# Minibinder variants against a Roadblock/LAMTOR2 domain protein

The target is a Roadblock/LAMTOR2 domain-containing protein from Methanobacteriaceae.

Target sequence (possibly one domain of the protein): MKLETNFEKALISINRITGVKDSILAGLDGIPVSKLDENTSILSATTAAALGAVREMIRSISYGNLEKLIVETDSGKIVIEEFGNKHVIIVLTENNANIGMIRVTLKKVVRECMDN

Starting binder sequence: STPRERAIAALQQLLGALQRIAAHVRYRIRRWKEALARKVREGKDKDAERIERKVIGILKGILQGVLDAIAETKAAIRALQ

Co-folded model of the target and the binder:
């Protein structure tokens, strides 16, 4: 219950950033933490599968560890960041969104969730 | 080593990576199947059952693509041996 409440606060804070359309919290298996919704469930599940493939790409060239994945499309950007060893946050943005501010806010939110 | 031996070794490394990707996707399919089984036993959230079946189907499509790539890689190895 406390962990779920902290995540809800985190998502609300992220959604207030200019240019953010939506944000989703899921486990590393791709299952959303919140209630199931079709679009968010598809996104979180396919994101988890994609992260597995990206990690194999990085492993194949011995290029360290994945920290963040940013996907740019003609409709906007998808910012994907893991935190703890248990969760991933997926943020959907407009194309002109300030990714730097989103990153700073994500790090602050993750730190606050882990500290509490 | 010969160019042929180097090509086989590279394909074997690719095969290993593809097999690990398939294992990751299979694990995620298993987790969603477990979630679906719980919803079916409860019988109280048909929307969740529909969504979970759709997700499993999409993940199975992704898995099939990886399995096809594995089969092509194995065939390429056999052709060089």

All structures and outcomes here are computed predictions, with no experiment behind them.

## 1. Ile58Gln

Assuming the binder acquires Ile58Gln, the complex is predicted to be less stable than with the baseline, the best design so far (here the starting binder). Ile58, on binder helix 2, rests against target Ile42. With glutamine, the binder cannot be placed reliably on the target. A polar amide is probably a poor partner for that hydrophobic side chain, and Ile58 stays.

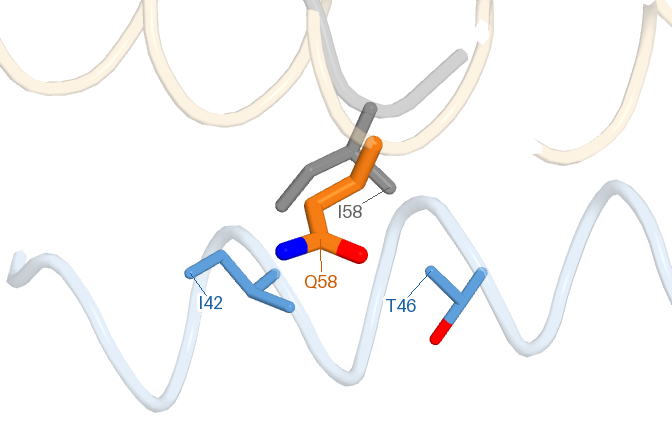
Ile58Gln beside target Ile42 and Thr46, with the old side chain gray, the new one orange and target residues blue. Only one of the repeated predictions is pictured each time, with dashes for its possible hydrogen bonds; the discussion ignores those that don't recur across predictions.

## 2. Ile51Ser

If Ile51Ser is tested, it should come out behind the baseline. Ile51, on helix 2, lies against target Asp37 and Glu38, while the mutant has no dependable binding position. Serine may be too small and polar to supply the packing that isoleucine provides, even beside acidic residues. The replacement is dropped.

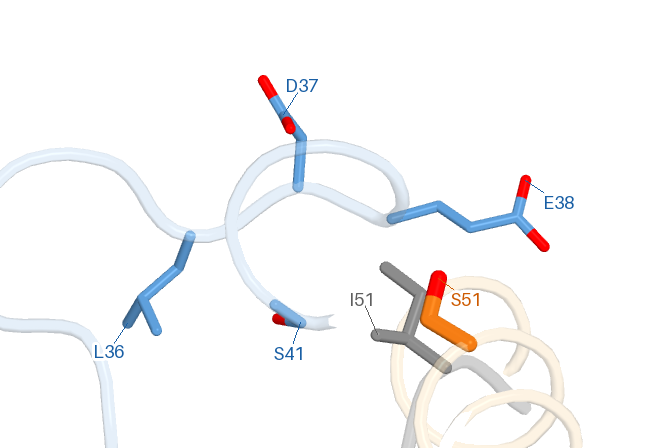
Ile51Ser with target Leu36, Asp37, Glu38 and Ser41.

## 3. Lys54Tyr

The complex bearing Lys54Tyr is expected to be looser than the baseline complex. Lys54, on helix 2, forms a salt bridge with target Glu38 and packs against both Glu38 and Ile42. The mutant's placement is too uncertain to assign contacts. Tyrosine cannot supply the positive charge, and its rigid ring may fit less well than lysine's flexible chain. Lys54 is kept.

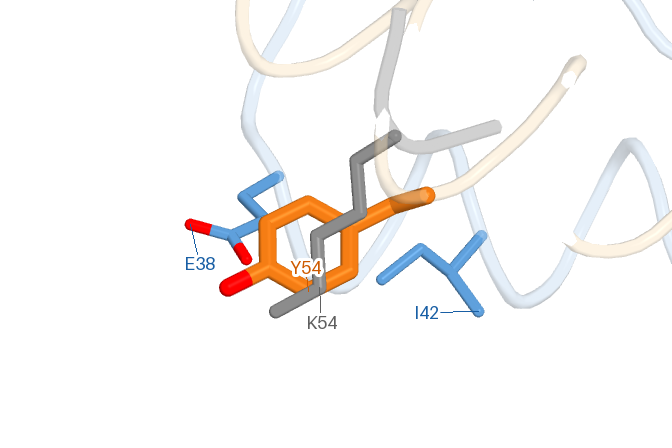
Lys54Tyr laid onto the earlier design's pose, with target Glu38 and Ile42.

## 4. Val55Met

With Val55Met in the binder, the complex is predicted to lose stability. Val55, on helix 2, sits against target Ser41 and Ile42. No trustworthy arrangement emerges for the mutant, so it is only an inference that methionine is too long for this spot. The starting binder remains the baseline.

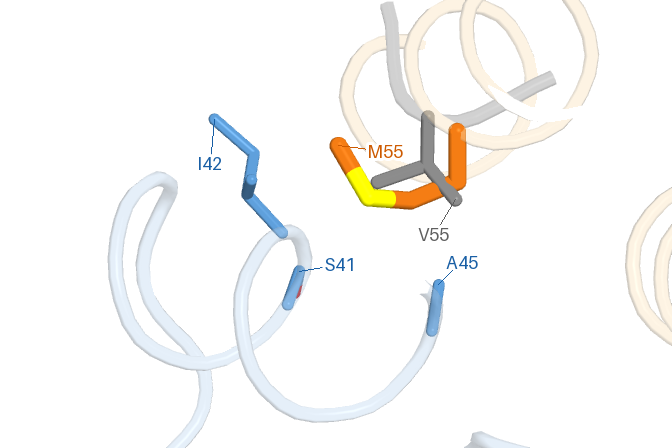
Val55Met with target Ser41, Ile42 and Ala45.

## 5. Ala35Leu

If Ala35Leu is tested, it should come out ahead of the baseline. Ala35, on helix 1, makes no consistent contact with the target, whereas leucine reaches target Ile31. Nearby, binder Trp32 gains a hydrogen bond to the backbone of target Asp29 and loses contact with target Ser41. The larger side chain plausibly extends the hydrophobic patch around the tryptophan. Leu35 is carried forward.

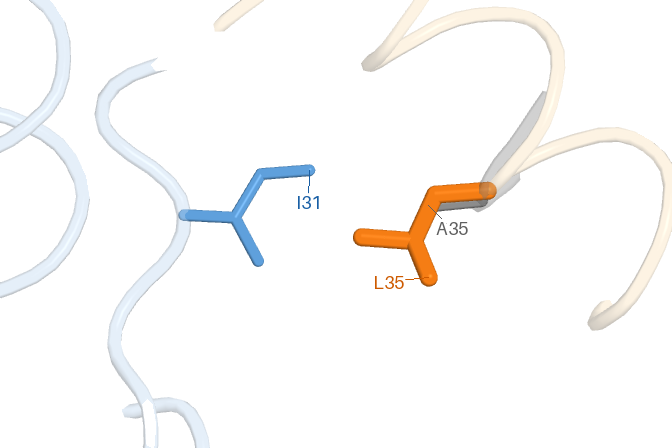
Ala35Leu with target Ile31.

## 6. Arg20Asn

The binder bearing Arg20Asn is predicted to form a looser complex than the baseline. Arg20, on helix 1, lies along target Glu56 and Arg59 and makes a salt bridge with Glu56. Asparagine still touches Glu56 and hydrogen-bonds to it, but no longer reaches Arg59. Binder Trp32 picks up contacts with target Leu36 and Ser41. The salt bridge and longer reach seem to outweigh any repulsion from target Arg59, and Arg20 stays.

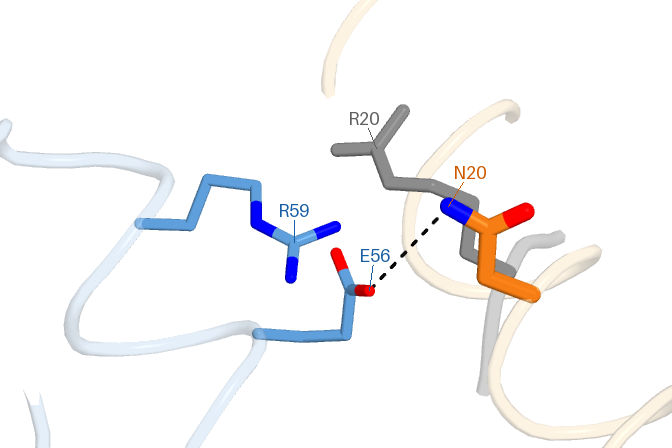
Arg20Asn with target Glu56 and Arg59.

## 7. Arg28Leu

Assuming the binder acquires Arg28Leu, the complex is predicted to be far more stable. In the baseline, Arg28 on helix 1 contacts target Asp29, Ala48 and Ala49 and donates a hydrogen bond to the backbone of target Leu28. Leucine gives up that bond but keeps the packing, and binder His24 gains a hydrogen bond to the backbone of target Ala48.

A likely reason is that the target's alanines offer a nonpolar surface, which leucine can cover without the cost of pulling a charged group out of water. The replacement joins Leu35 in the baseline.

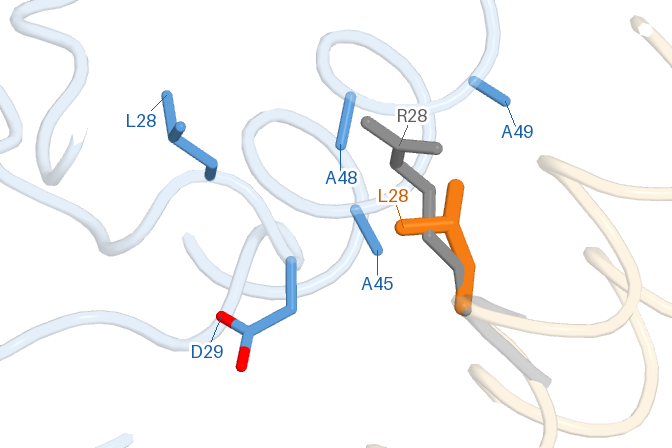
Binder Arg28Leu with target Leu28, Asp29, Ala45, Ala48 and Ala49.

## 8. Ala48Glu

In a test, Ala48Glu should finish about level with the baseline. Binder Ala48, on helix 2, only grazes target Leu36, and the longer glutamate packs against it. A charged side chain may gain little from meeting a leucine, so an added contact need not be a benefit. The baseline keeps alanine.

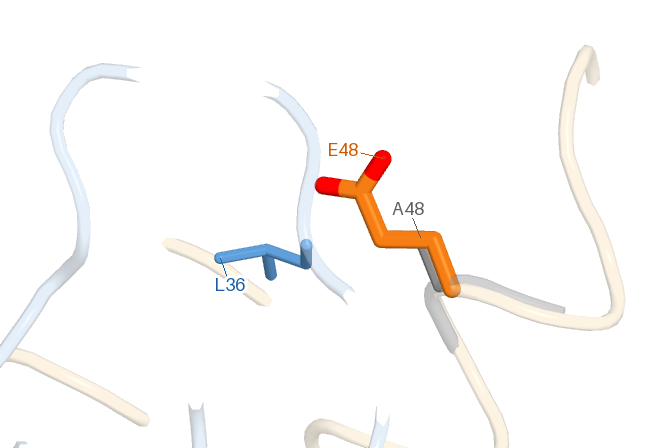
Binder Ala48Glu with target Leu36.

## 9. Glu52Ala

The complex bearing Glu52Ala is expected to be tighter than the baseline complex. Glu52, on helix 2, leans on target Leu36, while alanine has no persistent target contact. The contacts alone do not explain the gain. Alanine may stabilize the helix, or removing a negative charge may help near the target's acidic Asp37 and Glu38. Ala52 is carried forward with binder Leu28 and Leu35.

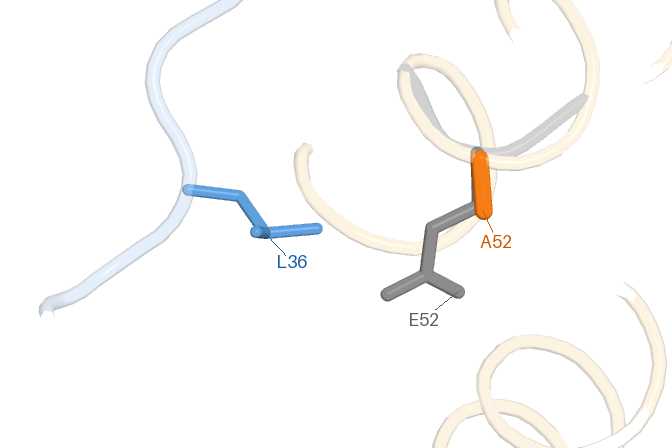
Glu52Ala with target Leu36.

## 10. His24Asn

With His24Asn in the binder, the complex is predicted to be about as stable as before. His24, on helix 1, hydrogen-bonds to the backbone of target Ala48 and covers target Gly52. Asparagine keeps the bond without the Gly52 contact, and binder Lys54 adds packing against target Glu38. Either side chain appears adequate as a hydrogen-bond donor. His24 stays.

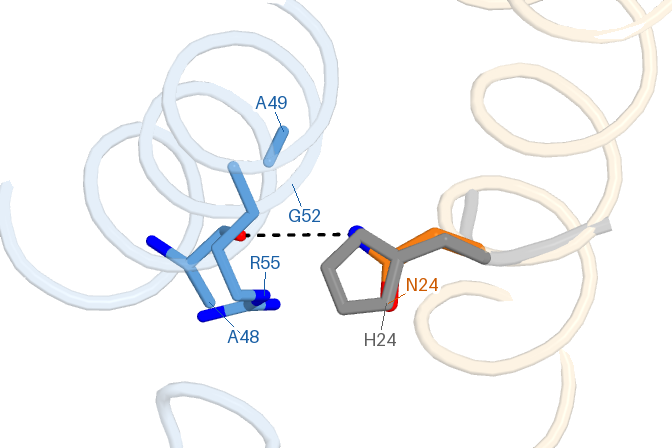
His24Asn with target Ala48, Ala49, Gly52 and Arg55.

## 11. Arg50Lys

If Arg50Lys is tested, it should come out roughly even with the baseline. Arg50, on helix 2, forms a salt bridge with target Glu38. Lysine retains the charge but makes no lasting contact. This bridge seems dispensable, perhaps because binder Lys54 already pairs with the same glutamate. The baseline is unchanged.

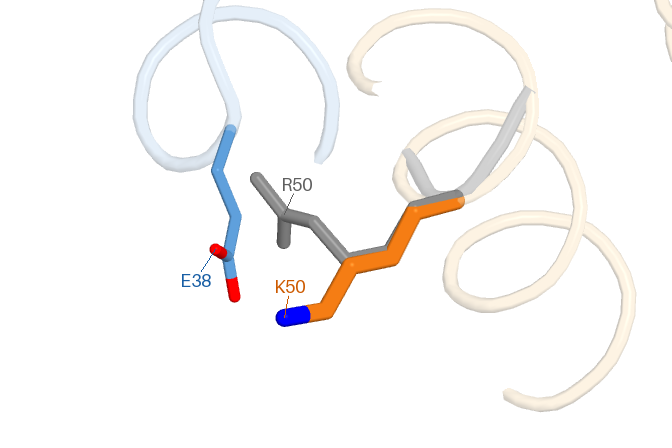
Arg50Lys with target Glu38.

## 12. Val55Met on the current baseline

Val55Met, now alongside binder Leu28, Leu35 and Ala52, is predicted to give a looser complex than the baseline. This time the mutant's contacts can be read. Methionine keeps valine's contacts with target Ser41 and Ile42 and extends to target Ala45. However, binder Lys54 and Ile58 both lose target Ile42, with Lys54 packing against target Glu38 instead. The longer side chain apparently makes room at its neighbors' expense, which also fits mutant 4. Val55 is retained.

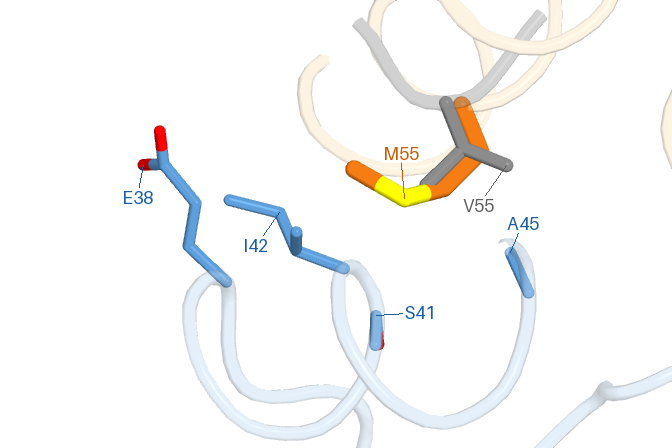
Val55Met with target Glu38, Ser41, Ile42 and Ala45.

## 13. Asp45Ala

Assuming the binder acquires Asp45Ala, the predicted stability of the complex stays about the same. Asp45, in a binder loop, forms a salt bridge with target Lys35, and alanine leaves no regular contact in its place. A charge pair between two loops may be worth little when water competes for both partners. Asp45 stays.

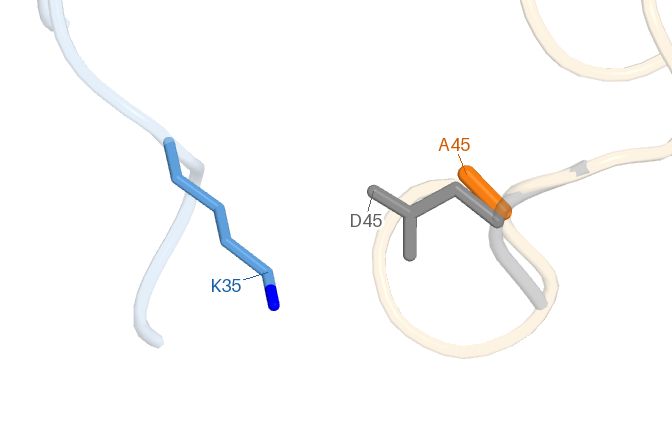
Binder Asp45Ala with target Lys35.

## 14. Leu28Ile

Put to the test, Leu28Ile should come out about level with the baseline. At this helix 1 position, both isomers contact target Asp29, Ala48 and Ala49. The mutant also gains packing of binder Lys54 against target Glu38 and of binder Leu59 against target Ala45. Together with mutant 7, this suggests that nonpolar character matters more here than exact branching. The binder keeps leucine.

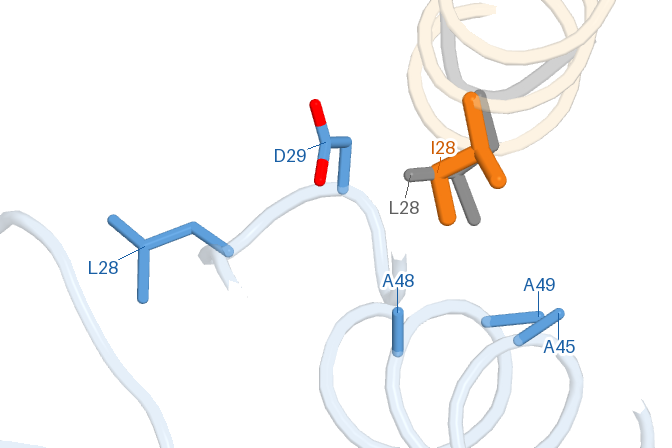
Binder Leu28Ile with target Leu28, Asp29, Ala45, Ala48 and Ala49.

## 15. Ile21Met

The complex bearing Ile21Met is expected to differ little from the baseline complex. Ile21, on helix 1, rests on target Ala53 and Glu56, and methionine does the same, while binder Lys54 adds packing against target Glu38. Unlike position 55, this site seems to have room for a longer, flexible hydrophobic chain. The replacement is not adopted.

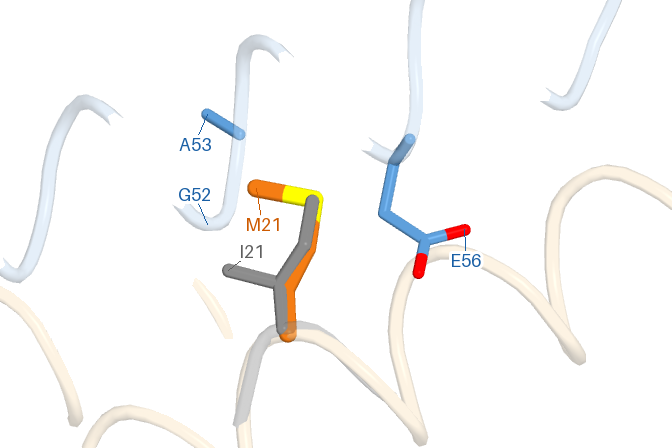
Ile21Met with target Gly52, Ala53 and Glu56.

## 16. Trp32Leu

With Trp32Leu in the binder, the complex is predicted to be less stable. Trp32, on helix 1, hydrogen-bonds to the backbone of target Asp29 and spreads across target Gly30, Ile31, Pro32, Leu36 and Ala45. Leucine retains only Ile31, and binder Ile51 loses its contact with target Leu36.

New contacts from binder Tyr27, Lys54 and Leu59 to target Asp29, Glu38 and Ala45, respectively, do not make up the difference. The indole probably suits this loop because it combines a broad nonpolar face with an NH donor. Trp32 is kept.

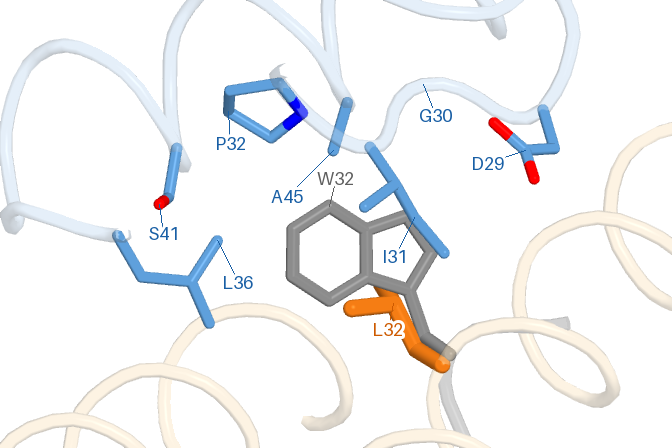
Trp32Leu with target Asp29, Gly30, Ile31, Pro32, Leu36, Ser41 and Ala45.

## The resulting design

The best design of the series carries Arg28Leu, Ala35Leu and Glu52Ala. It ranks far above the starting binder, and its interface is predicted with confidence.

Final binder sequence: STPRERAIAALQQLLGALQRIAAHVRYLIRRWKELLARKVREGKDKDAERIARKVIGILKGILQGVLDAIAETKAAIRALQ

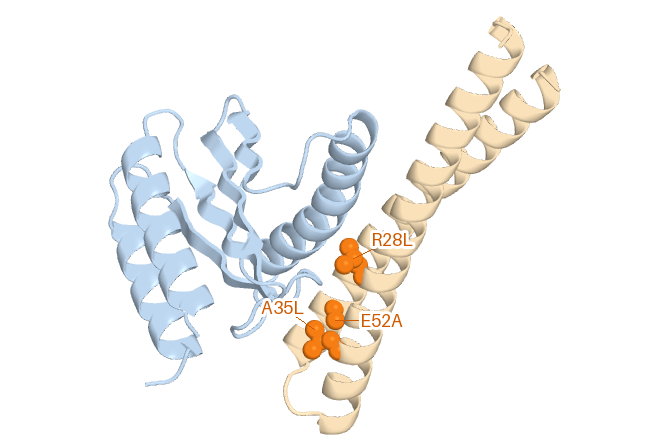
The whole final complex, with the target pale blue, the binder pale orange and side chains that differ from the start as orange spheres.

## What this target wants from a binder

On binder helix 1, the predictions favor a hydrophobic core to the interface: tryptophan at 32 against the target loop around Ile31, leucine at 35 beside it, and leucine or isoleucine at 28 over target Ala48 and Ala49. Position 21 accepts isoleucine or methionine, and position 24 accepts histidine or asparagine as a donor to the target backbone. Arginine is preferred to asparagine at 20, where it pairs with target Glu56.

On helix 2, they favor Ile51, Val55 and Ile58 packed along the target stretch from Leu36 to Ile42, with Lys54 bridging to target Glu38. Alanine is preferred to glutamate at 52. The salt bridges from binder Asp45 and Arg50 each appear optional, and glutamate at binder position 48 adds nothing evident.

The predictions argue against arginine at 28, shrinking Trp32 to leucine, polar replacements such as serine at 51 or glutamine at 58, tyrosine at 54, and the extra length of methionine at 55.